# Minibinder variants against alpha-ribazole phosphatase

Target, alpha-ribazole phosphatase from Eubacteriales: MWNRTEDKIKAKITWIRHGMTQANGEHRYIGKTDEPLSETGIRLLQEKKKEYFSSPPEFLYTSPMKRCVQTAELLFERNPILIPEWKEMDFGQFEGKNYEELKDDPCYQKWIDSNGTLPFPGGESREQFIRRSMEGFDWMMSDILKRSEKNTGIQNGTDPQYLKSNCGTEIPVVAVVHGGTIMAVLSSFTGGEYFDFQVKNGEGYETVLEWIQGSWKITSLTKI

Starting binder, 64 residues: MNEKLMEEILEELESAEGFQLSDKVYVYSLFRDYIDGKLNDEELKEEFKKFLKHVELVTLASIG

A model of the two together, with the target as the first chain:
């Protein structure tokens, strides 16, 4: 009886921050405002597509925000599965504003002095954002397992659970999200500092997750 | 007026994480005030540090 570690399902999740928007280029806080990709953002993603994103995933998930959906459709030419819990941080009073509009705001000065750790006034705290980002993650993993059980390709009595591997099958998944979503999820799994996992528009991380002793564990983490 | 200081500020800006070409619009407005005598050397440095901190934080914390 030896089906424990060799029966584990692995998910290879590529986390991609959406492409550039106009607000990103102007150093504005853009959260709930459903801004599309800029022309520059589209061009940069098309260049990135040629270099790094040539293999299609089995499963494609996104934040519901237009900039994430557009990024996923441009890179992978298919409709993603939306995860509502992955919408961007609510920046509250800072939404849509740049430095010239914020520099004389006492709330912004206080927020700056905290090194970005205080809640956004009228918005979300980092703790709230991390919590719902992880709810979205949990939902995605459940959905992957459900869909993978339906996608058996093993014929003639071969155990469907082993379809993915001789104990090494990796399910390729892509998640197109916000930079904060990546930071929230990866810091939660690694115990690392939140900002250690920041990425530029169109960049991301590749992770391998394994189900070990009743929970998902990251067993490989690579910046892309 | 210290032209070396303005050159050093531009070099630091262009090396910053999250630098965008549009950032120069604001920095050149600071240089205009500096040249006009509205800011001294210390005030120019201070205003630039505040702007650079915004660029850092909006880049690191902002994800939109």

The site combined an aromatic stretch of the target (His27, Tyr29, Tyr99, Tyr108, Trp111), a patch around its Phe195 and Gln198, and polar groups including Arg17 and Glu88. The binder met these with helix 3 and its C-terminal tail, while helix 2 and the preceding loop lay near target Gly25 and His27.

Every structure and binding outcome here was computed rather than measured. Each variant was built on the current lead, the best design up to that point, and compared with it.

## Helix 3 and the tail

The first variant combined V55L, L57M and L60D. Binder Val55 had touched target His27, Leu57 the target's Trp111, Ile112 and Asn115, and Leu60 its Phe195 and Gln198. So edited, the binder was predicted to bind less strongly. Met57 kept its partners, but Leu55 had no stable contact, Asp60 reached only Phe195, and binder residues 18 to 22 loosened. The longer leucine may have fitted poorly against His27.

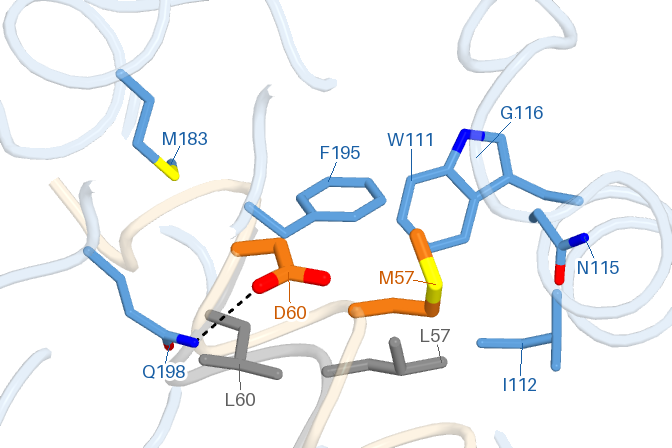
L57M and L60D near target Trp111, Ile112 and Phe195, with old side chains gray, new ones orange and target residues blue. The close-ups each come from a single predicted structure, whose polar contacts are dashed; the text counts only contacts that most of the models share.

Next came K4E, T59F and L60K. Binder Lys4 had no lasting contact, Thr59 grazed target His27 and Gln198, and Leu60 lay on target Phe195 and Gln198. With these replacements, the binder likely ranked above the starting design, and it became the current lead. Phe59 settled on target Gln198 and Lys200, Lys60 kept Phe195, and Glu4 stayed out of the interface. Binder Ser62 gained a hydrogen bond to the target's Val199 backbone. The ring's added surface plausibly helped, though no replacement was tested alone.

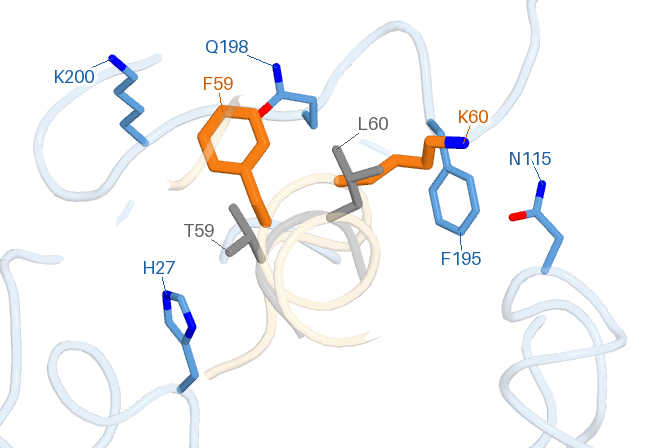
T59F and L60K beside target Phe195, Gln198 and Lys200.

F51Y, A61G and G64L were tried together. Binder Phe51 had rested on target Tyr99 and Ala61 on target Phe195, while the Gly64 backbone hydrogen-bonded to the target's His18, Arg67 and Glu88. This was likely a far poorer binder than the current lead. No reliable binding pose emerged. Glycine may have destabilized the helix, or leucine may have crowded the polar terminal site.

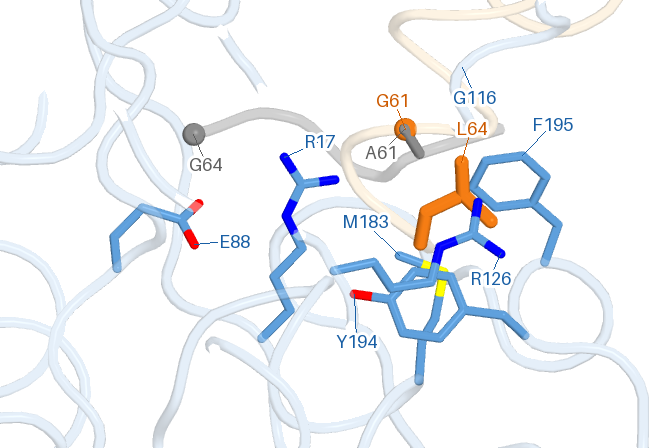
A61G and G64L, with the variant laid onto the earlier design's pose, near target Arg17, Glu88 and Phe195.

Another variant made V58E, A61G and S62A. Binder Val58 had contacted target His27 and Tyr29, Ala61 target Phe195, and Ser62 the target's Arg17, Gly179 and Val199. The modelled binding was much weaker. Glu58 hydrogen-bonded to His27, but Gly61 lost its contact, Ala62 moved to target Trp111, and binder Ile63 lost its backbone bonds. Removing the serine hydroxyl and loosening the helix may have displaced the tail.

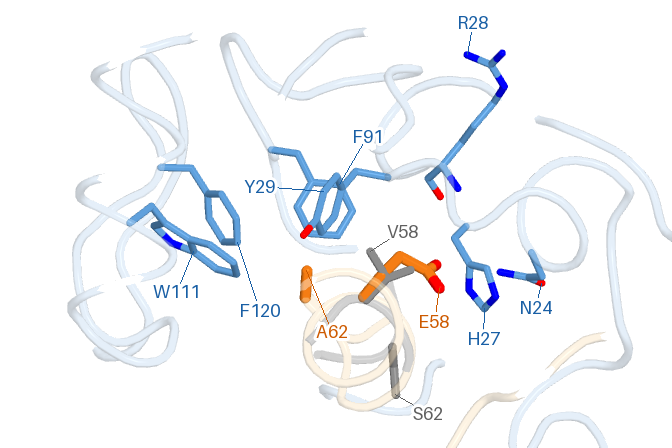
V58E and S62A near target His27, Tyr29 and Trp111, with the old binder laid onto the new pose.

Y26F, K60D and I63V followed. Binder Tyr26 had leaned on target Tyr99 and Glu100, and Lys60 on target Phe195. Binder Ile63 touched the target's Tyr29 and Phe91, with backbone bonds to its Arg17 and Asn24. The variant likely ranked below the current lead. All the replaced positions kept their partners, so the contacts did not explain the decline.

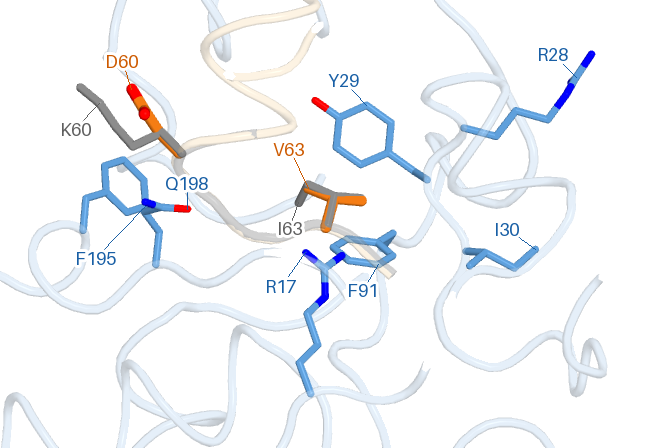
K60D and I63V near target Tyr29, Phe91 and Phe195.

H54I, L57Q and I63L altered the central face and the tail. Binder His54 had touched target Tyr99 and hydrogen-bonded to target Tyr108 and the His27 backbone. Binder Leu57 lay on the target's Trp111, Ile112 and Asn115, and Ile63 on its Tyr29 and Phe91. The prediction was a far poorer binder. It had no dependable pose. Isoleucine cannot make histidine's side-chain hydrogen bonds, and glutamine brought polarity to a greasy patch, so either could have contributed.

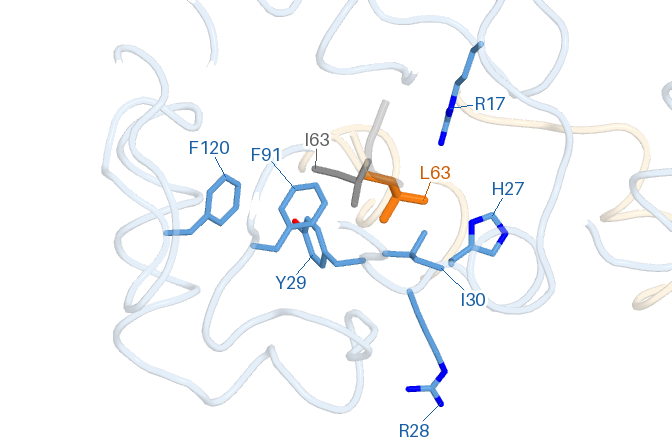
I63L beside target Arg17, Tyr29 and Phe91.

K53R and L57K changed binder residues that both touched target Ile112, with Leu57 also covering target Trp111 and Asn115. The edited binder was expected to bind much less strongly. Arg53 formed a salt bridge with target Asp113 and Lys57 hydrogen-bonded to Asn115, but binder residues 61, 62 and 64 lost contacts. The new polar bonds probably did not repay placing a charge against hydrophobic side chains.

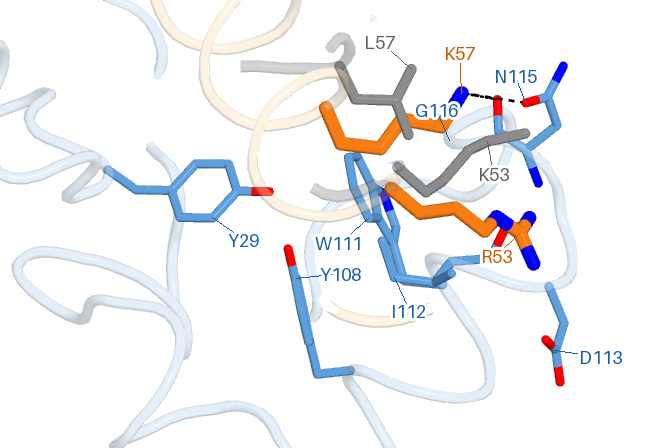
K53R and L57K near target Trp111, Ile112, Asp113 and Asn115.

## The His27 and Tyr99 edge

Q20M and S22Q lay at the start of helix 2. Binder Gln20 had touched target Gly25 and His27, and Ser22 had hydrogen-bonded to that glycine's backbone. With both replacements, the binder likely ranked above the current lead, which it succeeded. Binder Met20 kept the old partners and added the target's own Met20, while Gln22 traded the hydrogen bond for contact with target Glu26. Broader nonpolar packing may have outweighed the lost bond.

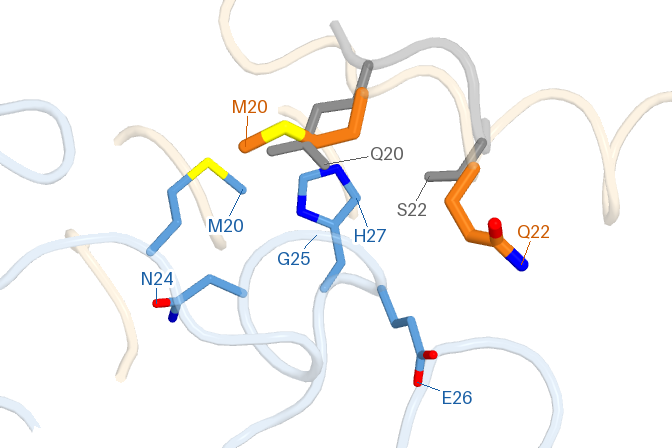
Q20M and S22Q against target Met20, Gly25, Glu26 and His27.

K50M and F51Y both faced target Tyr99, which binder Lys50 had brushed and Phe51 had rested on. The result was likely a poorer binder than the current lead. Met50 reached target Tyr99 and Ile112, and Tyr51 stayed on Tyr99. The extra contact brought no predicted benefit, and the cause of the loss was unclear.

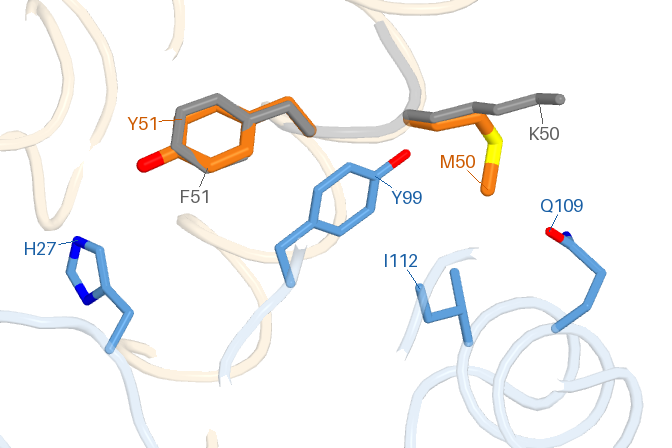
K50M and F51Y near target Tyr99 and Ile112.

## Around Trp111 and Phe195

A61F enlarged a binder alanine that had touched only target Phe195. With this single replacement the binder was predicted to bind more strongly, and it became the current lead. Phe61 spanned target Trp111, Gly116 and Phe195, and binder Lys53 and Ser62 gained hydrogen bonds to target Asn115 and Gln198, respectively. The ring probably filled hydrophobic space that alanine had left empty.

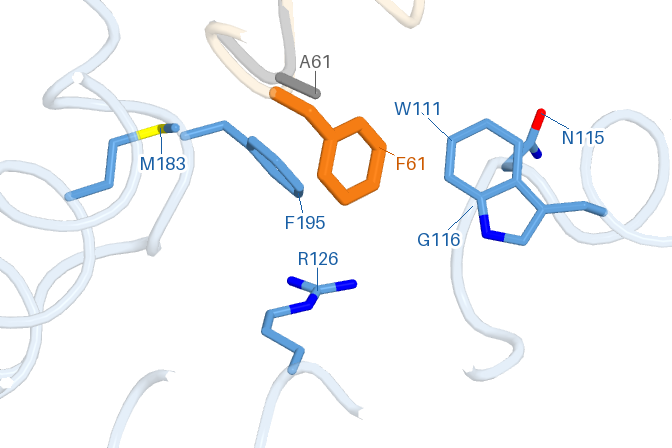
A61F among target Trp111, Gly116 and Phe195.

K60F and F61P came next. Binder Lys60 had lain on target Phe195, and Phe61 on target Trp111, Gly116 and Phe195. The variant likely ranked far below the current lead. Phe60 touched target Phe195 and Gln198, but Pro61 met only target Phe91. Binder Phe59 lost Gln198, and Ser62 lost its bond to target Arg17. Proline lacks a backbone NH and may have distorted the helix end, besides vacating the ring's space.

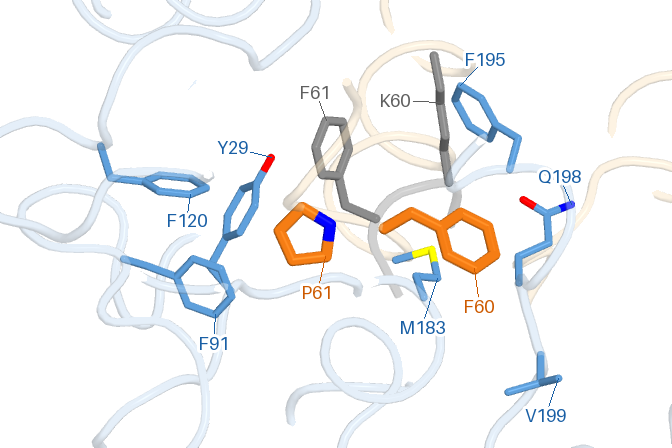
K60F and F61P near target Phe91, Phe195 and Gln198.

## Flanking contacts and the central face

D23I and K53N replaced polar residues on separate helices. Binder Asp23 had hydrogen-bonded to target His27, while Lys53 touched target Ile112 and bonded to target Asn115. The prediction was a far poorer binder than the current lead. No convincing pose was found. Isoleucine could not accept the histidine's hydrogen bond, and asparagine may have been too short to stand in for lysine.

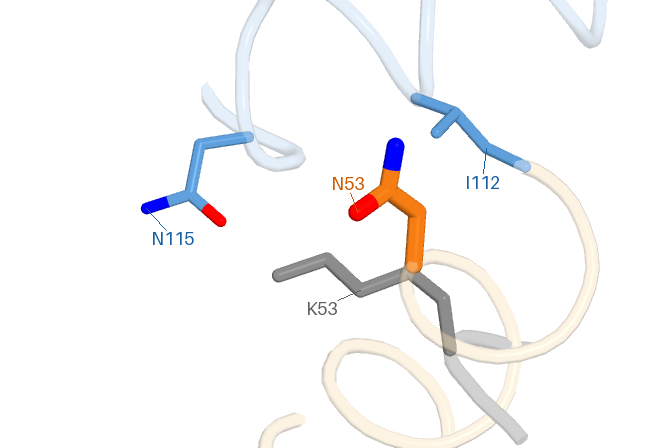
K53N beside target Ile112 and Asn115.

F51N alone removed a binder ring that had rested on target Tyr99. So edited, the binder was expected to bind less strongly. Asn51 still touched Tyr99, but a small amide probably covered it less well. Since both variants carrying Tyr51 had also fallen behind, a nonpolar ring may suit this position best.

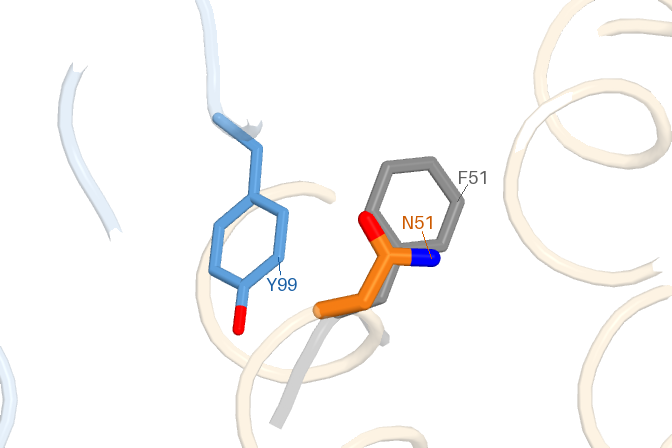
F51N against target Tyr99.

D23N and F61E were then paired. Binder Asp23 had bonded to target His27, and Phe61 had sat among target Trp111, Gly116 and Phe195. With these replacements, the binder likely ranked far below the current lead. Its placement on the target was uncertain. A carboxylate in the aromatic pocket was a plausible cause, although neutralizing Asp23 may also have mattered.

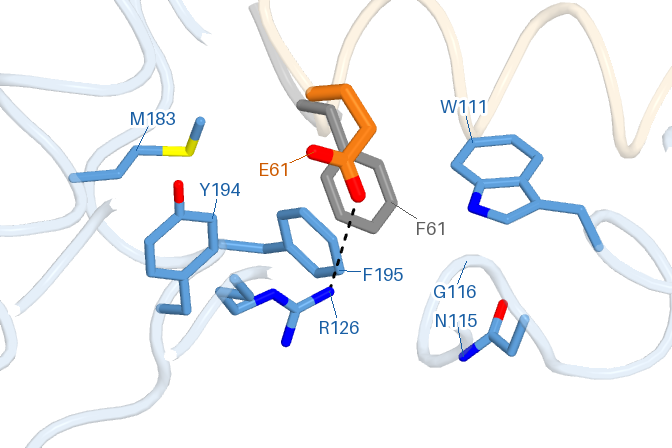
F61E near target Trp111, Gly116 and Phe195.

## The Gln198 and Lys200 patch

E17L and F59N changed binder Glu17, which had skimmed target Lys200, and Phe59, which covered target Gln198 and Lys200 and made a backbone bond to Gln198. This was likely a much poorer binder than the current lead. Leu17 found no stable partner, and Asn59 only grazed target His27 and Gln198. Losing the ring probably left this patch uncovered.

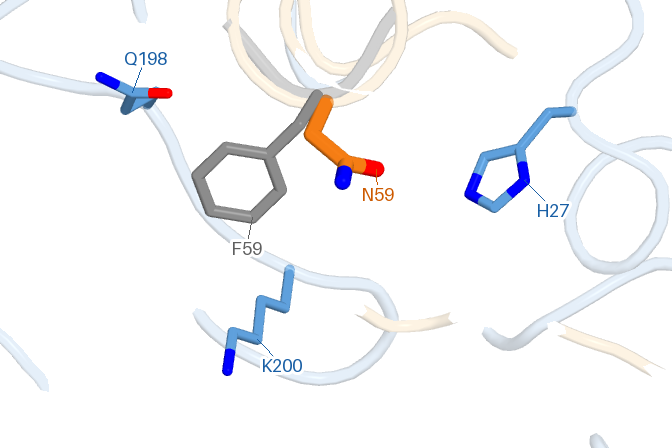
F59N near target His27, Gln198 and Lys200.

K60M and S62D were combined next. Binder Lys60 had touched target Phe195, while Ser62 touched target Gly179 and bonded to the target's Arg17, Gln198 and Val199. The edited binder was predicted to bind less strongly. Met60 kept Phe195, and Asp62 kept serine's partners while adding a salt bridge to Arg17 and contact with target Met183. The contacts did not account for the loss, though stripping water from a carboxylate may have been costly.

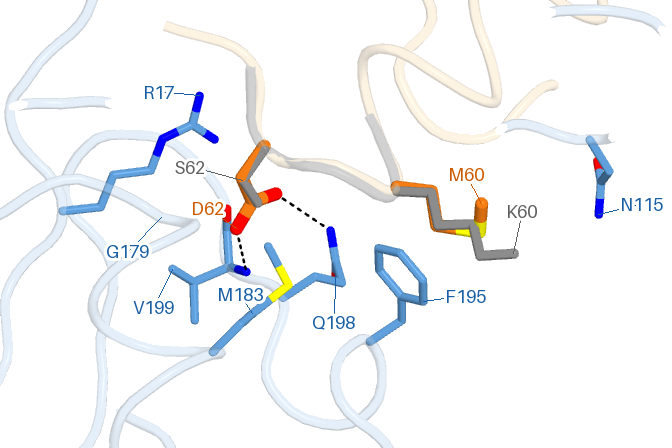
K60M and S62D near target Arg17, Met183, Phe195 and Gln198.

V55D, F59Q and K60Y replaced binder residues that had touched, respectively, target His27, target Gln198 and Lys200, and target Phe195. The variant likely ranked far below the current lead. Asp55 hydrogen-bonded to His27 and Tyr60 covered Phe195 and Gln198, but Gln59 merely brushed His27, and binder Ser62 lost its bonds to Gln198 and target Val199. As with Asn59, an amide seemed a poor substitute for the ring.

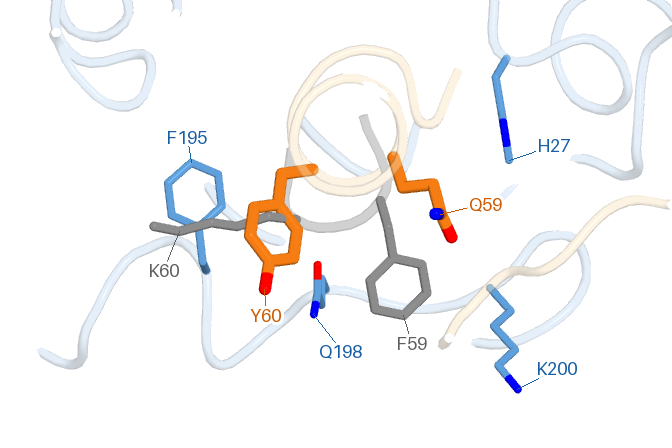
F59Q and K60Y near target His27, Phe195, Gln198 and Lys200.

## What the predictions favored

The best design carried K4E, Q20M, S22Q, T59F, L60K and A61F. It had a confidently modelled interface and was predicted to bind far better than the starting design.

Final sequence: MNEELMEEILEELESAEGFMLQDKVYVYSLFRDYIDGKLNDEELKEEFKKFLKHVELVFKFSIG

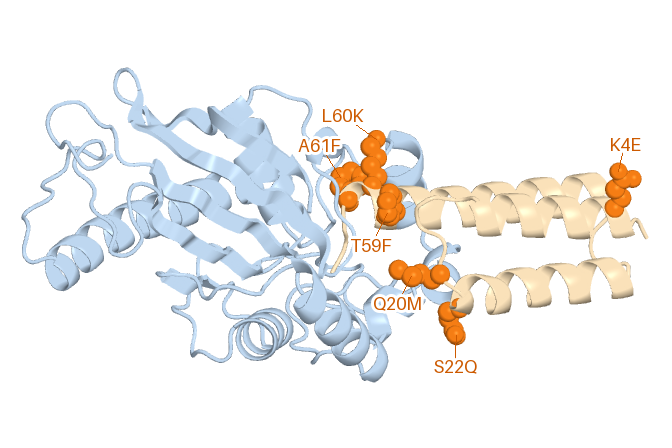
The final complex, with the target pale blue, the binder pale orange and side chains differing from the start as orange spheres.

The predictions favored nonpolar side chains on the target's aromatic surfaces. The clearest cases, each tested alone, were binder Phe61 between target Trp111 and Phe195, and binder Phe51 on target Tyr99. Combined replacements also supported binder Phe59 over target Gln198 and Lys200, Leu57 on the target's Trp111 and Ile112, and the Met20 and Gln22 pair at the edge.

Every improved design retained binder Asp23, His54 and Ser62 as hydrogen-bonding side chains, along with Lys53, the compact Val55 and Val58, and the Ile63 and Gly64 tail. Lysine was the preferred option at binder position 60, although its alternatives always came with other changes.

The predictions argued against glycine, proline or glutamate at binder position 61, amides at 51 and 59, and polar side chains at 57. New salt bridges did not rescue any variant, and the favored designs added packing while leaving the tail's polar anchoring largely intact.